Q: The target is the sugar 3,4-ketoisomerase QdtA cupin domain-containing protein: MNKYNKNLKLQSETSISDFQKSNIYSQISMLYVGKKHTDERGTITFNNDFDASQIKRIYTIENHSTDFIRGWQGHQIEQRWFACVKGSFQISVIKVDDFQHPSKNLEKKVFHLTDEHLTYLHIPAGCITAIQALEAGAKLLVLADYLLGEVQDEYRFPLEYFEAREKKNL

The starting minibinder is: QSEFVRQTEQLIRDAREFIRELRQMQANGQDSEEVRNLIRQLEQFIEVKEAALRKYAAARSPAGRRAAQQ

Folding the sequences together gives this model.
């Protein structure tokens, strides 16, 4: 490989590498963006980029109200995938550094899922989530790669632990 | 304006800027399947964020508030 080709390849890889360290890429890598098809029969929302063969458990979540935040909860070993099938949700994700004593200043990624597309948010192992419905009656489909009780790795932390919430007067 | 809207609009602007950089790489002879895939992923990311903004606006309108009470 001559030096001009090597220099071009290196510069291209460096630019892409810088992007791959960005906050936007960290969010994109967690999303499997779905599609929608509408015709005279109605509408199908679908996702052909998601490989469901690894899924062992499925359940849905419906929060009591839009004011309720379900979390922080997560796993060191189990992975999960969230899809909004009705309404919309805000989902906050933290990659935990130490599950026994998490740092308080960890980066929080915030996602919004809607029922417009069957988009899956991948929750990798080592992450915890806080889940808030943004519309009444919103439903979240949850997929997981472990059967219930197959591993004992569920972790929970108070919502205020990570300083993600701020008190406000109404 | 809400913090959600402001942060989401900033993410959209940043994604569009990176698409512009990737298209400049294509124009400079550095196109590849990886570059084209990144552009598609960024366009899909923008669509997801725009859908979230539309849902947020619809939920706060008078019609949206009435529908949420049904």
């Amino acid at each position: 490989m001559n030096k001009y080709n090597k220099n071009l390849k290196l510069q291209s890889e460096t630019s892409i590498s810088d992007f791959q360290k960005s906050n936007i890429y960290s969010q994109i890598s967690m999303l499997y963006v779905g599609k929608k098809h509408t015709d005279e029969r109605g509408t199908i929302t679908f996702n052909n980029d998601f490989d469901a063969s690894q899924i062992k458990r499925i359940y849905t979540i419906e929060n009591h109200s839009t004011d309720f935040i379900r979390g922080w909860q997560g796993h060191q070993i189990e992975q999960r995938w969230f899809a909004c099938v009705k309404g919309s949700f805000q989902i906050s994700v933290i990659k935990v550094d130490d599950f026994q004593h998490p740092s308080k200043n960890l980066e929080k990624k915030v996602f919004h899922l809607t029922d417009e597309h069957l988009t899956y948010l991948h929750i990798p192992a080592g992450c915890i989530t806080a889940i808030q419905a943004l519309e009444a009656g919103a439903k979240l489909l949850v997929l997981a790669d472990y059967l219930l009780g197959e591993v004992q790795d569920e972790y929970r932390f108070p919502l205020e632990y990570f300083e993600a919430r701020e008190k406000k007067n109404l | 304006q809400s913090e959600f809207v402001r942060q989401t609009e900033q993410l959209i602007r940043d994604a569009r800027e990176f698409i512009r950089e990737l298209r400049q790489m294509q124009a400079n002879g550095q196109d590849s399947e990886e570059v084209r895939n990144l552009i598609r992923q960024l366009e899909q990311f923008i669509e997801v964020k725009e859908a979230a903004l539309r849902k947020y606006a619809a939920a706060r309108s008078p019609a949206g508030r009435r529908a949420a009470q049904q």

A: All structures and binding outcomes here are computed predictions, not measurements.

Q: Binder E17 has no steady target contact, while K55 lies against target T114 and forms salt bridges with D115 and E135. Is E17Q/K55R expected to enhance or reduce affinity?

A: It is expected to do neither, so the starting design remains the template. R55 keeps those partners and adds a hydrogen bond to the backbone of target G87, without a net benefit.

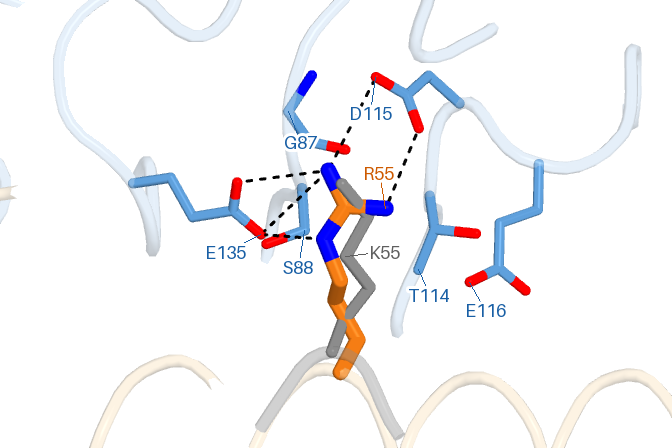
K55R (old side chain gray, new orange) is shown with target G87, S88, T114, D115, E116 and E135 (blue). The close-ups each come from a single predicted structure, whose polar contacts are dashed; the discussion ignores those that don't recur across predictions.

Q: Binder F18 rests against target F19, and K55 pairs with target D115 and E135. Does F18A/K55H do anything to binding at all?

A: Not really: it's predicted to be neutral, and the template stays. A18 still touches F19, and H55 hydrogen-bonds to target E116 and E135, perhaps compensating for the lost salt bridges.

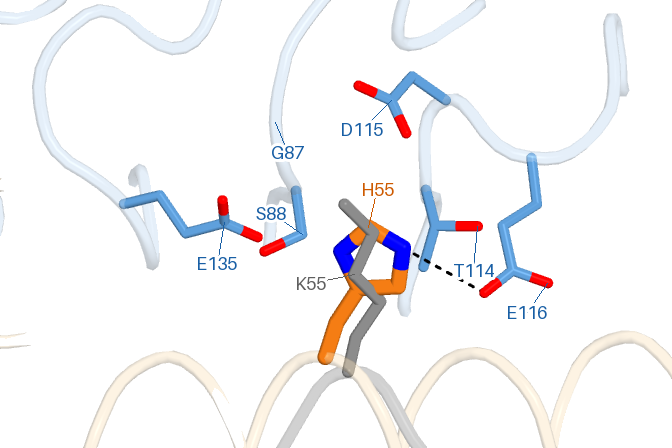
K55H is shown among target S88, T114, D115, E116 and E135.

Q: On the binder's second helix, F45 sits against target I24, Q27, I28 and L31, and E47 hydrogen-bonds to target H117. Does F45S/E47N improve binding?

A: No, predicted binding is worse. The mutant cannot be placed reliably, so its contacts are unknown. Serine may be too small and polar for that mostly hydrophobic patch, though E47N could contribute.

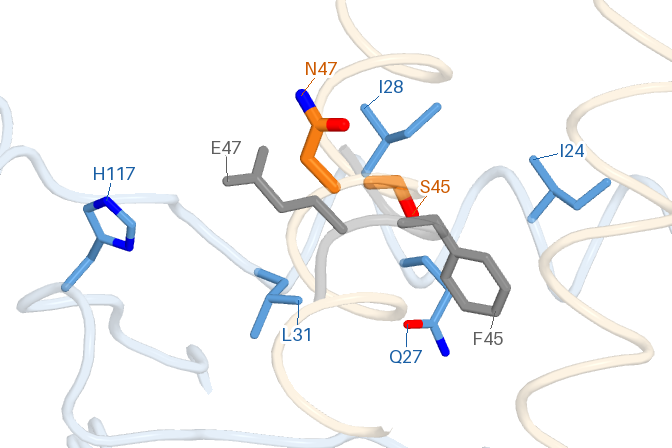
F45S/E47N is shown with target I24, Q27, I28, L31 and H117.

Q: On the first helix, binder E3 has no lasting contact and A15 grazes target I24. Would you expect E3Q/A15S to destabilise the complex?

A: No, the complex is predicted to be stabilised, and this mutant becomes the template. Q3 still lacks a partner and S15 only brushes I24, so the contacts don't explain the gain.

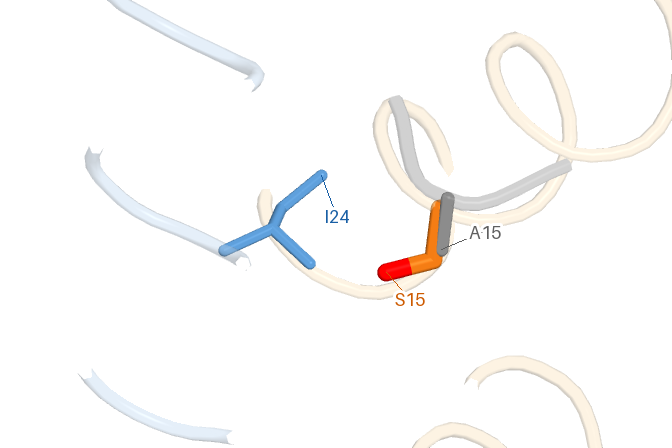
A15S is shown beside target I24.

Q: Binder L11 lightly touches target N23, I24 and Q27, and A51 leans on target E116. What would you expect from L11H/A51S?

A: Expect weaker binding. H11 grazes only Q27, and although S51 hydrogen-bonds to target T114 and E116, binder E47 loses its hydrogen bond to target H117. Giving up that bond and a hydrophobic leucine may outweigh the additions.

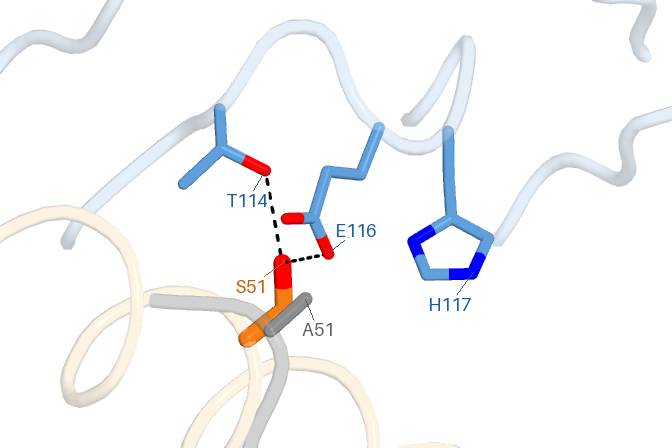
A51S is shown with target T114, E116 and H117.

Q: Binder L38 contacts target Y25, and L42 contacts target I28. Is binding lost with L38V/L42K?

A: Yes, predicted binding declines sharply, and no dependable pose emerges. Valine shortens one hydrophobic side chain, while lysine puts a charge where another met isoleucine. Either could be responsible.

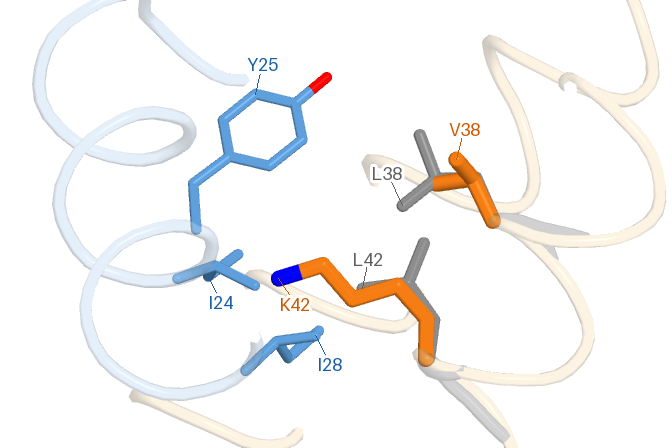
L38V/L42K is overlaid on the template's pose, with target I24, Y25 and I28.

Q: Binder D14 hydrogen-bonds to target Q20, and L42 rests on target I28. Is D14L/L42K expected to enhance or reduce affinity?

A: It is expected to reduce it greatly, again leaving the pose uncertain. The recurrence of L42K suggests that charge is unwelcome there, but L14 also cannot make aspartate's hydrogen bond.

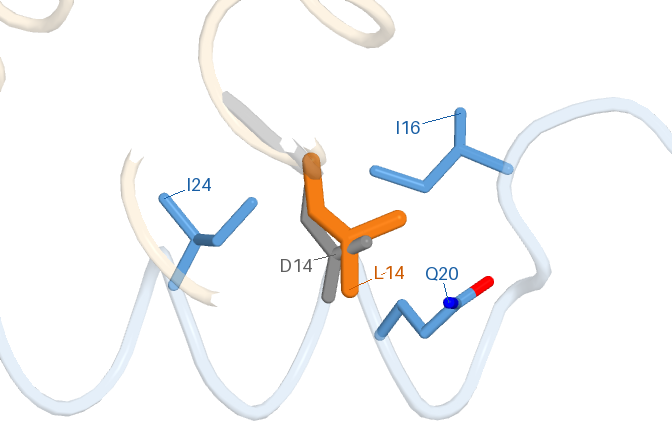
D14L is overlaid on the template's pose, with target I16, Q20 and I24.

Q: In this template, E17 touches target I16, and K55 meets target G87, T114, D115 and E135. Does E17Q/K55R do anything to binding here?

A: Not really: the prediction is about the same, so neither change is kept. R55 adds a hydrogen bond to the G87 backbone and a salt bridge to target E116, while Q17 lets go of I16. The effects may cancel.

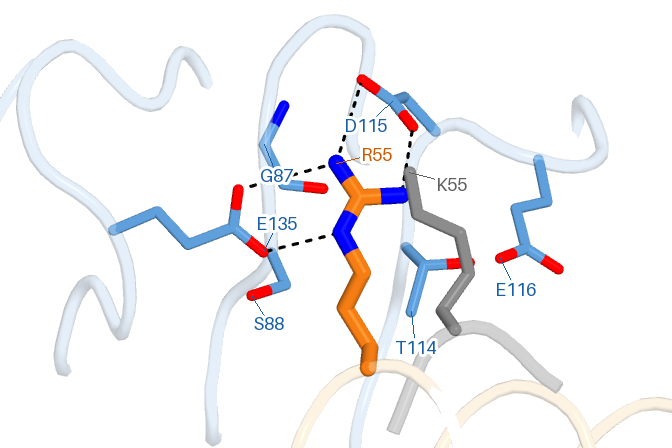
K55R is shown with target G87, T114, D115, E116 and E135.

Q: Binder D14 bonds to target Q20, and F45 covers the patch around target I28. Does D14L/F45K improve binding?

A: No, it makes predicted binding far worse, with no trustworthy placement. Burying a lysine against hydrophobic residues is probably costly, although D14L may share the blame.

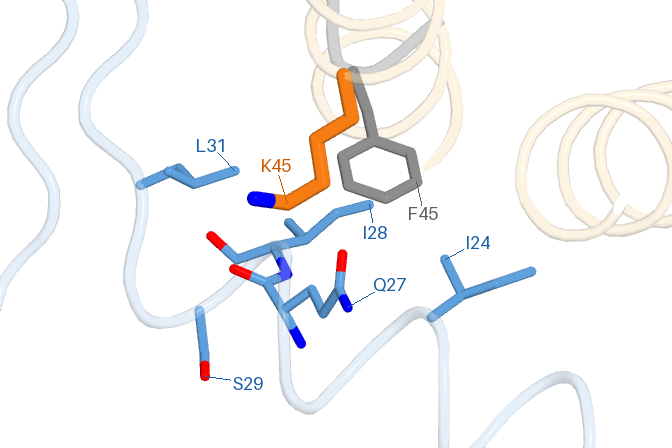
F45K is overlaid on the template's pose, with target I24, Q27, I28, S29 and L31.

Q: Binder Q44 lies against target V33, next to F45 on its patch. Would you expect Q44F/F45H to destabilise the complex?

A: Yes, it is predicted to be strongly destabilised. The binder shifts: F44 only skims V33, and H45 keeps target I28 and L31 but loses I24 and Q27. Binder E47 and R54 also lose their bonds to target H117 and E116. Histidine may be too polar here, or F44 may fit poorly.

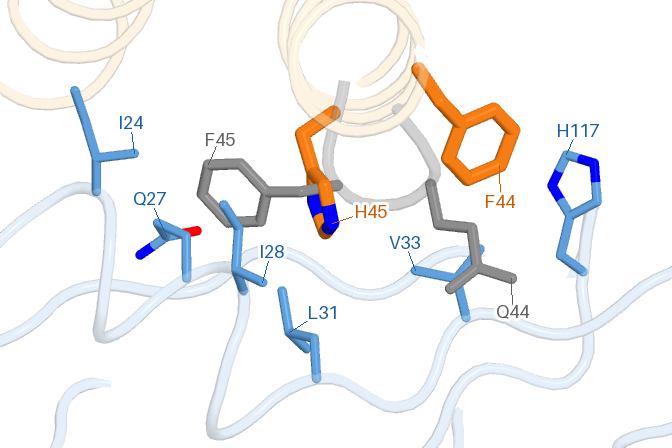
Q44F/F45H is shown with target I24, Q27, I28, L31, V33 and H117.

Q: Binder S15 brushes target I24, and E17 touches target I16. What would you expect if S15A/E17Q were applied?

A: Expect weaker binding. A15 grazes I24 just as serine does, but Q17 leaves I16, and binder E47 loses its hydrogen bond to target H117. Those losses may matter, though undoing the earlier serine change could too.

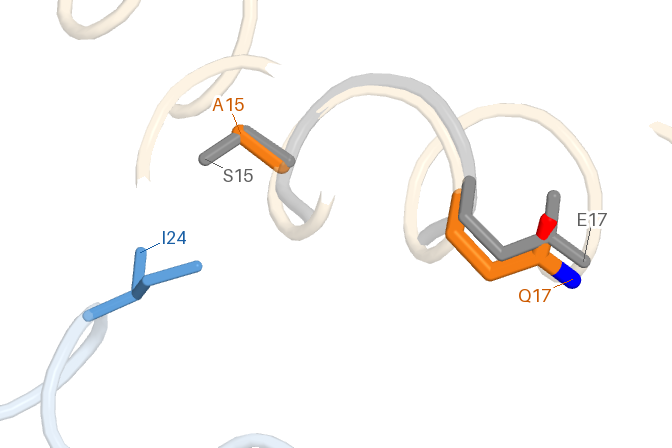
S15A/E17Q is shown with target I24, the template overlaid on the mutant's pose.

Q: Binder E17 meets target I16, and A52 sits against target H112. Is binding lost with E17K/A52V?

A: Yes, modelled binding declines. V52 reaches target T114 as well as H112, but K17 has no stable contact. The lost I16 contact, the reversed charge or valine's poorer fit to a helix could each play a part.

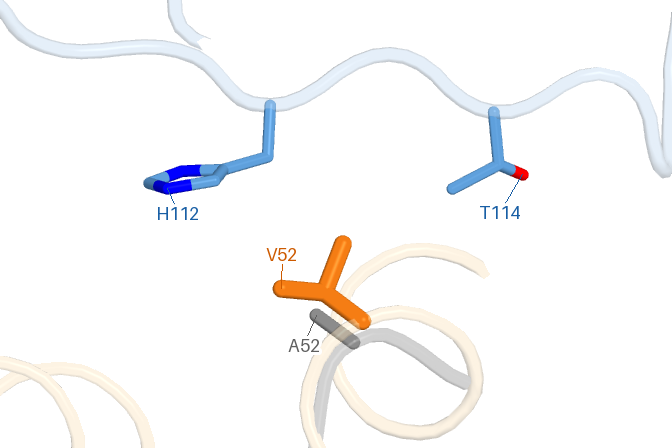
A52V is shown with target H112 and T114, the template overlaid on the mutant's pose.

Q: Binder E43 has no steady partner, and K55 pairs with target D115 and E135. Is E43Q/K55R expected to enhance or reduce affinity?

A: It is expected to enhance it, making this the new template. R55 bonds to the backbone of target G87 and forms salt bridges with D115, E116 and E135, though binder E47 leaves target H117. Q43 makes no lasting contact. Since K55R is neutral alongside E17Q, either removing E43's charge helps or E17Q masks a benefit of arginine.

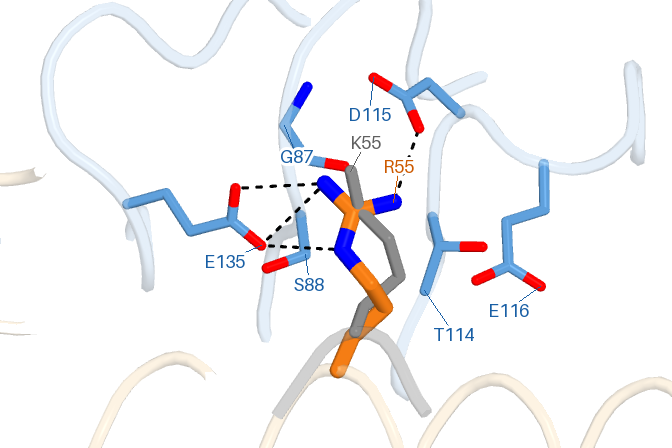
K55R is shown among target G87, T114, D115, E116 and E135.

Q: Binder F45 contacts target I24, Q27, I28 and L31, while A59 just reaches target L134 and E135. Does F45L/A59R do anything to binding?

A: Yes, it strengthens predicted binding, and both changes join the template. L45 keeps Q27 and I28, and binder L42 regains contact with I28. R59 lies against L134, forms a salt bridge with E135 and hydrogen-bonds to target S88. Leucine plausibly preserves enough hydrophobic contact while arginine extends the interface, but neither is tested alone.

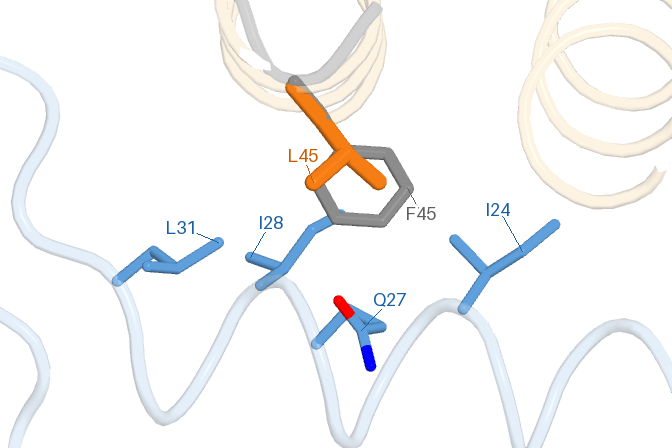
F45L is shown with target I24, Q27, I28 and L31.

Q: Binder E47 now only grazes target H117, and K49 hydrogen-bonds to target Q27. Does E47F/K49W improve binding?

A: No, computed binding is much worse. F47 hardly engages H117, and W49 rests on Q27 without the hydrogen bond. Large aromatics may suit these polar partners poorly, but contacts are also gained elsewhere, so the size of the drop is unexplained.

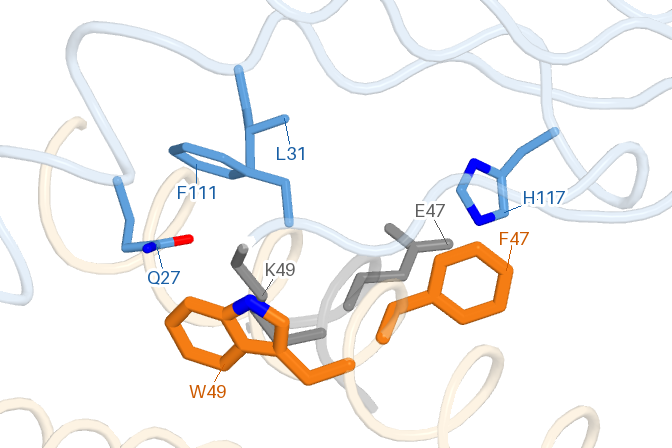
E47F/K49W is shown with target Q27, L31, F111 and H117.

Q: Binder D14 hydrogen-bonds to target Q20, and L38 touches target Y25. Would you expect D14T/L38F to destabilise the complex?

A: Yes, a less stable complex is predicted. Binder T14 touches target I16, Q20 and I24 without that bond, and F38 meets target Y25 and I28. Binder E21 trades its salt bridge with target K21 for a hydrogen bond to the backbone of target S15. The extra packing may not repay the lost polar pairings.

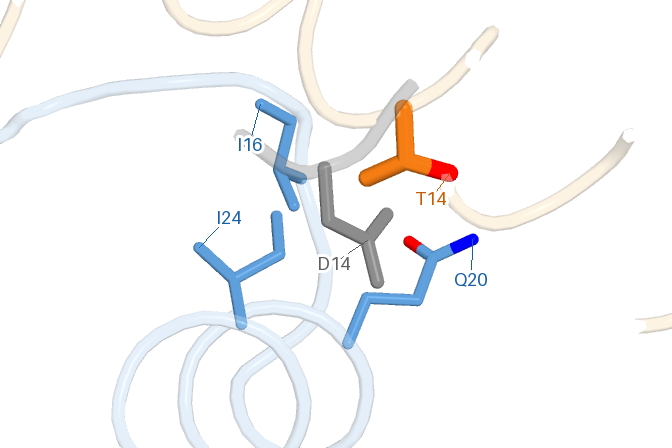
D14T is shown with target I16, Q20 and I24.

Q: Which design is best overall?

A: The one carrying E3Q/A15S/E43Q/F45L/K55R/A59R, which has a confidently modelled interface and is predicted to bind far better than the start: QSQFVRQTEQLIRDSREFIRELRQMQANGQDSEEVRNLIRQLQQLIEVKEAALRRYAARRSPAGRRAAQQ

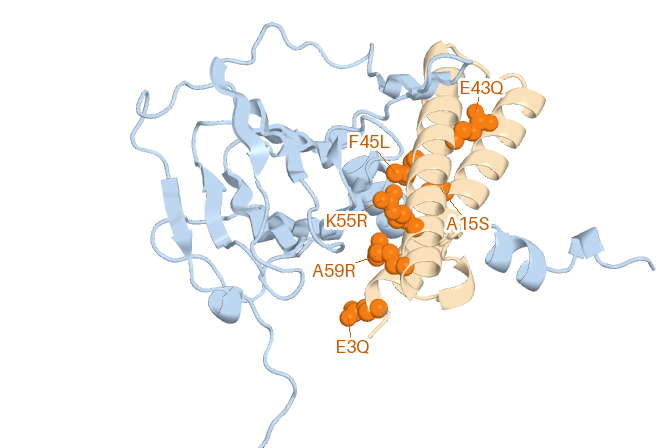
The final complex is shown with the target pale blue, the binder pale orange and side chains that differ from the start as orange spheres.

Q: What does this target want from a binder?

A: The predictions favor a hydrophobic centre, with binder L38, L42 and L45 against target Y25 and I28. Around it, binder L11 and F18 cover target I24, Q44 and V48 meet target V33, and F4 rests on target V110 and H112.

They also favor arginines at binder positions 55 and 59, facing the target's acidic D115, E116 and E135. Polar side chains look worth keeping at binder D14, E17, E21 and K49, which meet target Q20, I16, K21 and Q27 respectively. Binder Q3, S15 and Q43 accompany gains that their contacts don't explain.

The predictions disfavor mutants with lysine at binder position 42, polar or charged residues at 45, aromatics at 47 and 49, or a replaced D14. Because the changes come in pairs, each preference is an inference.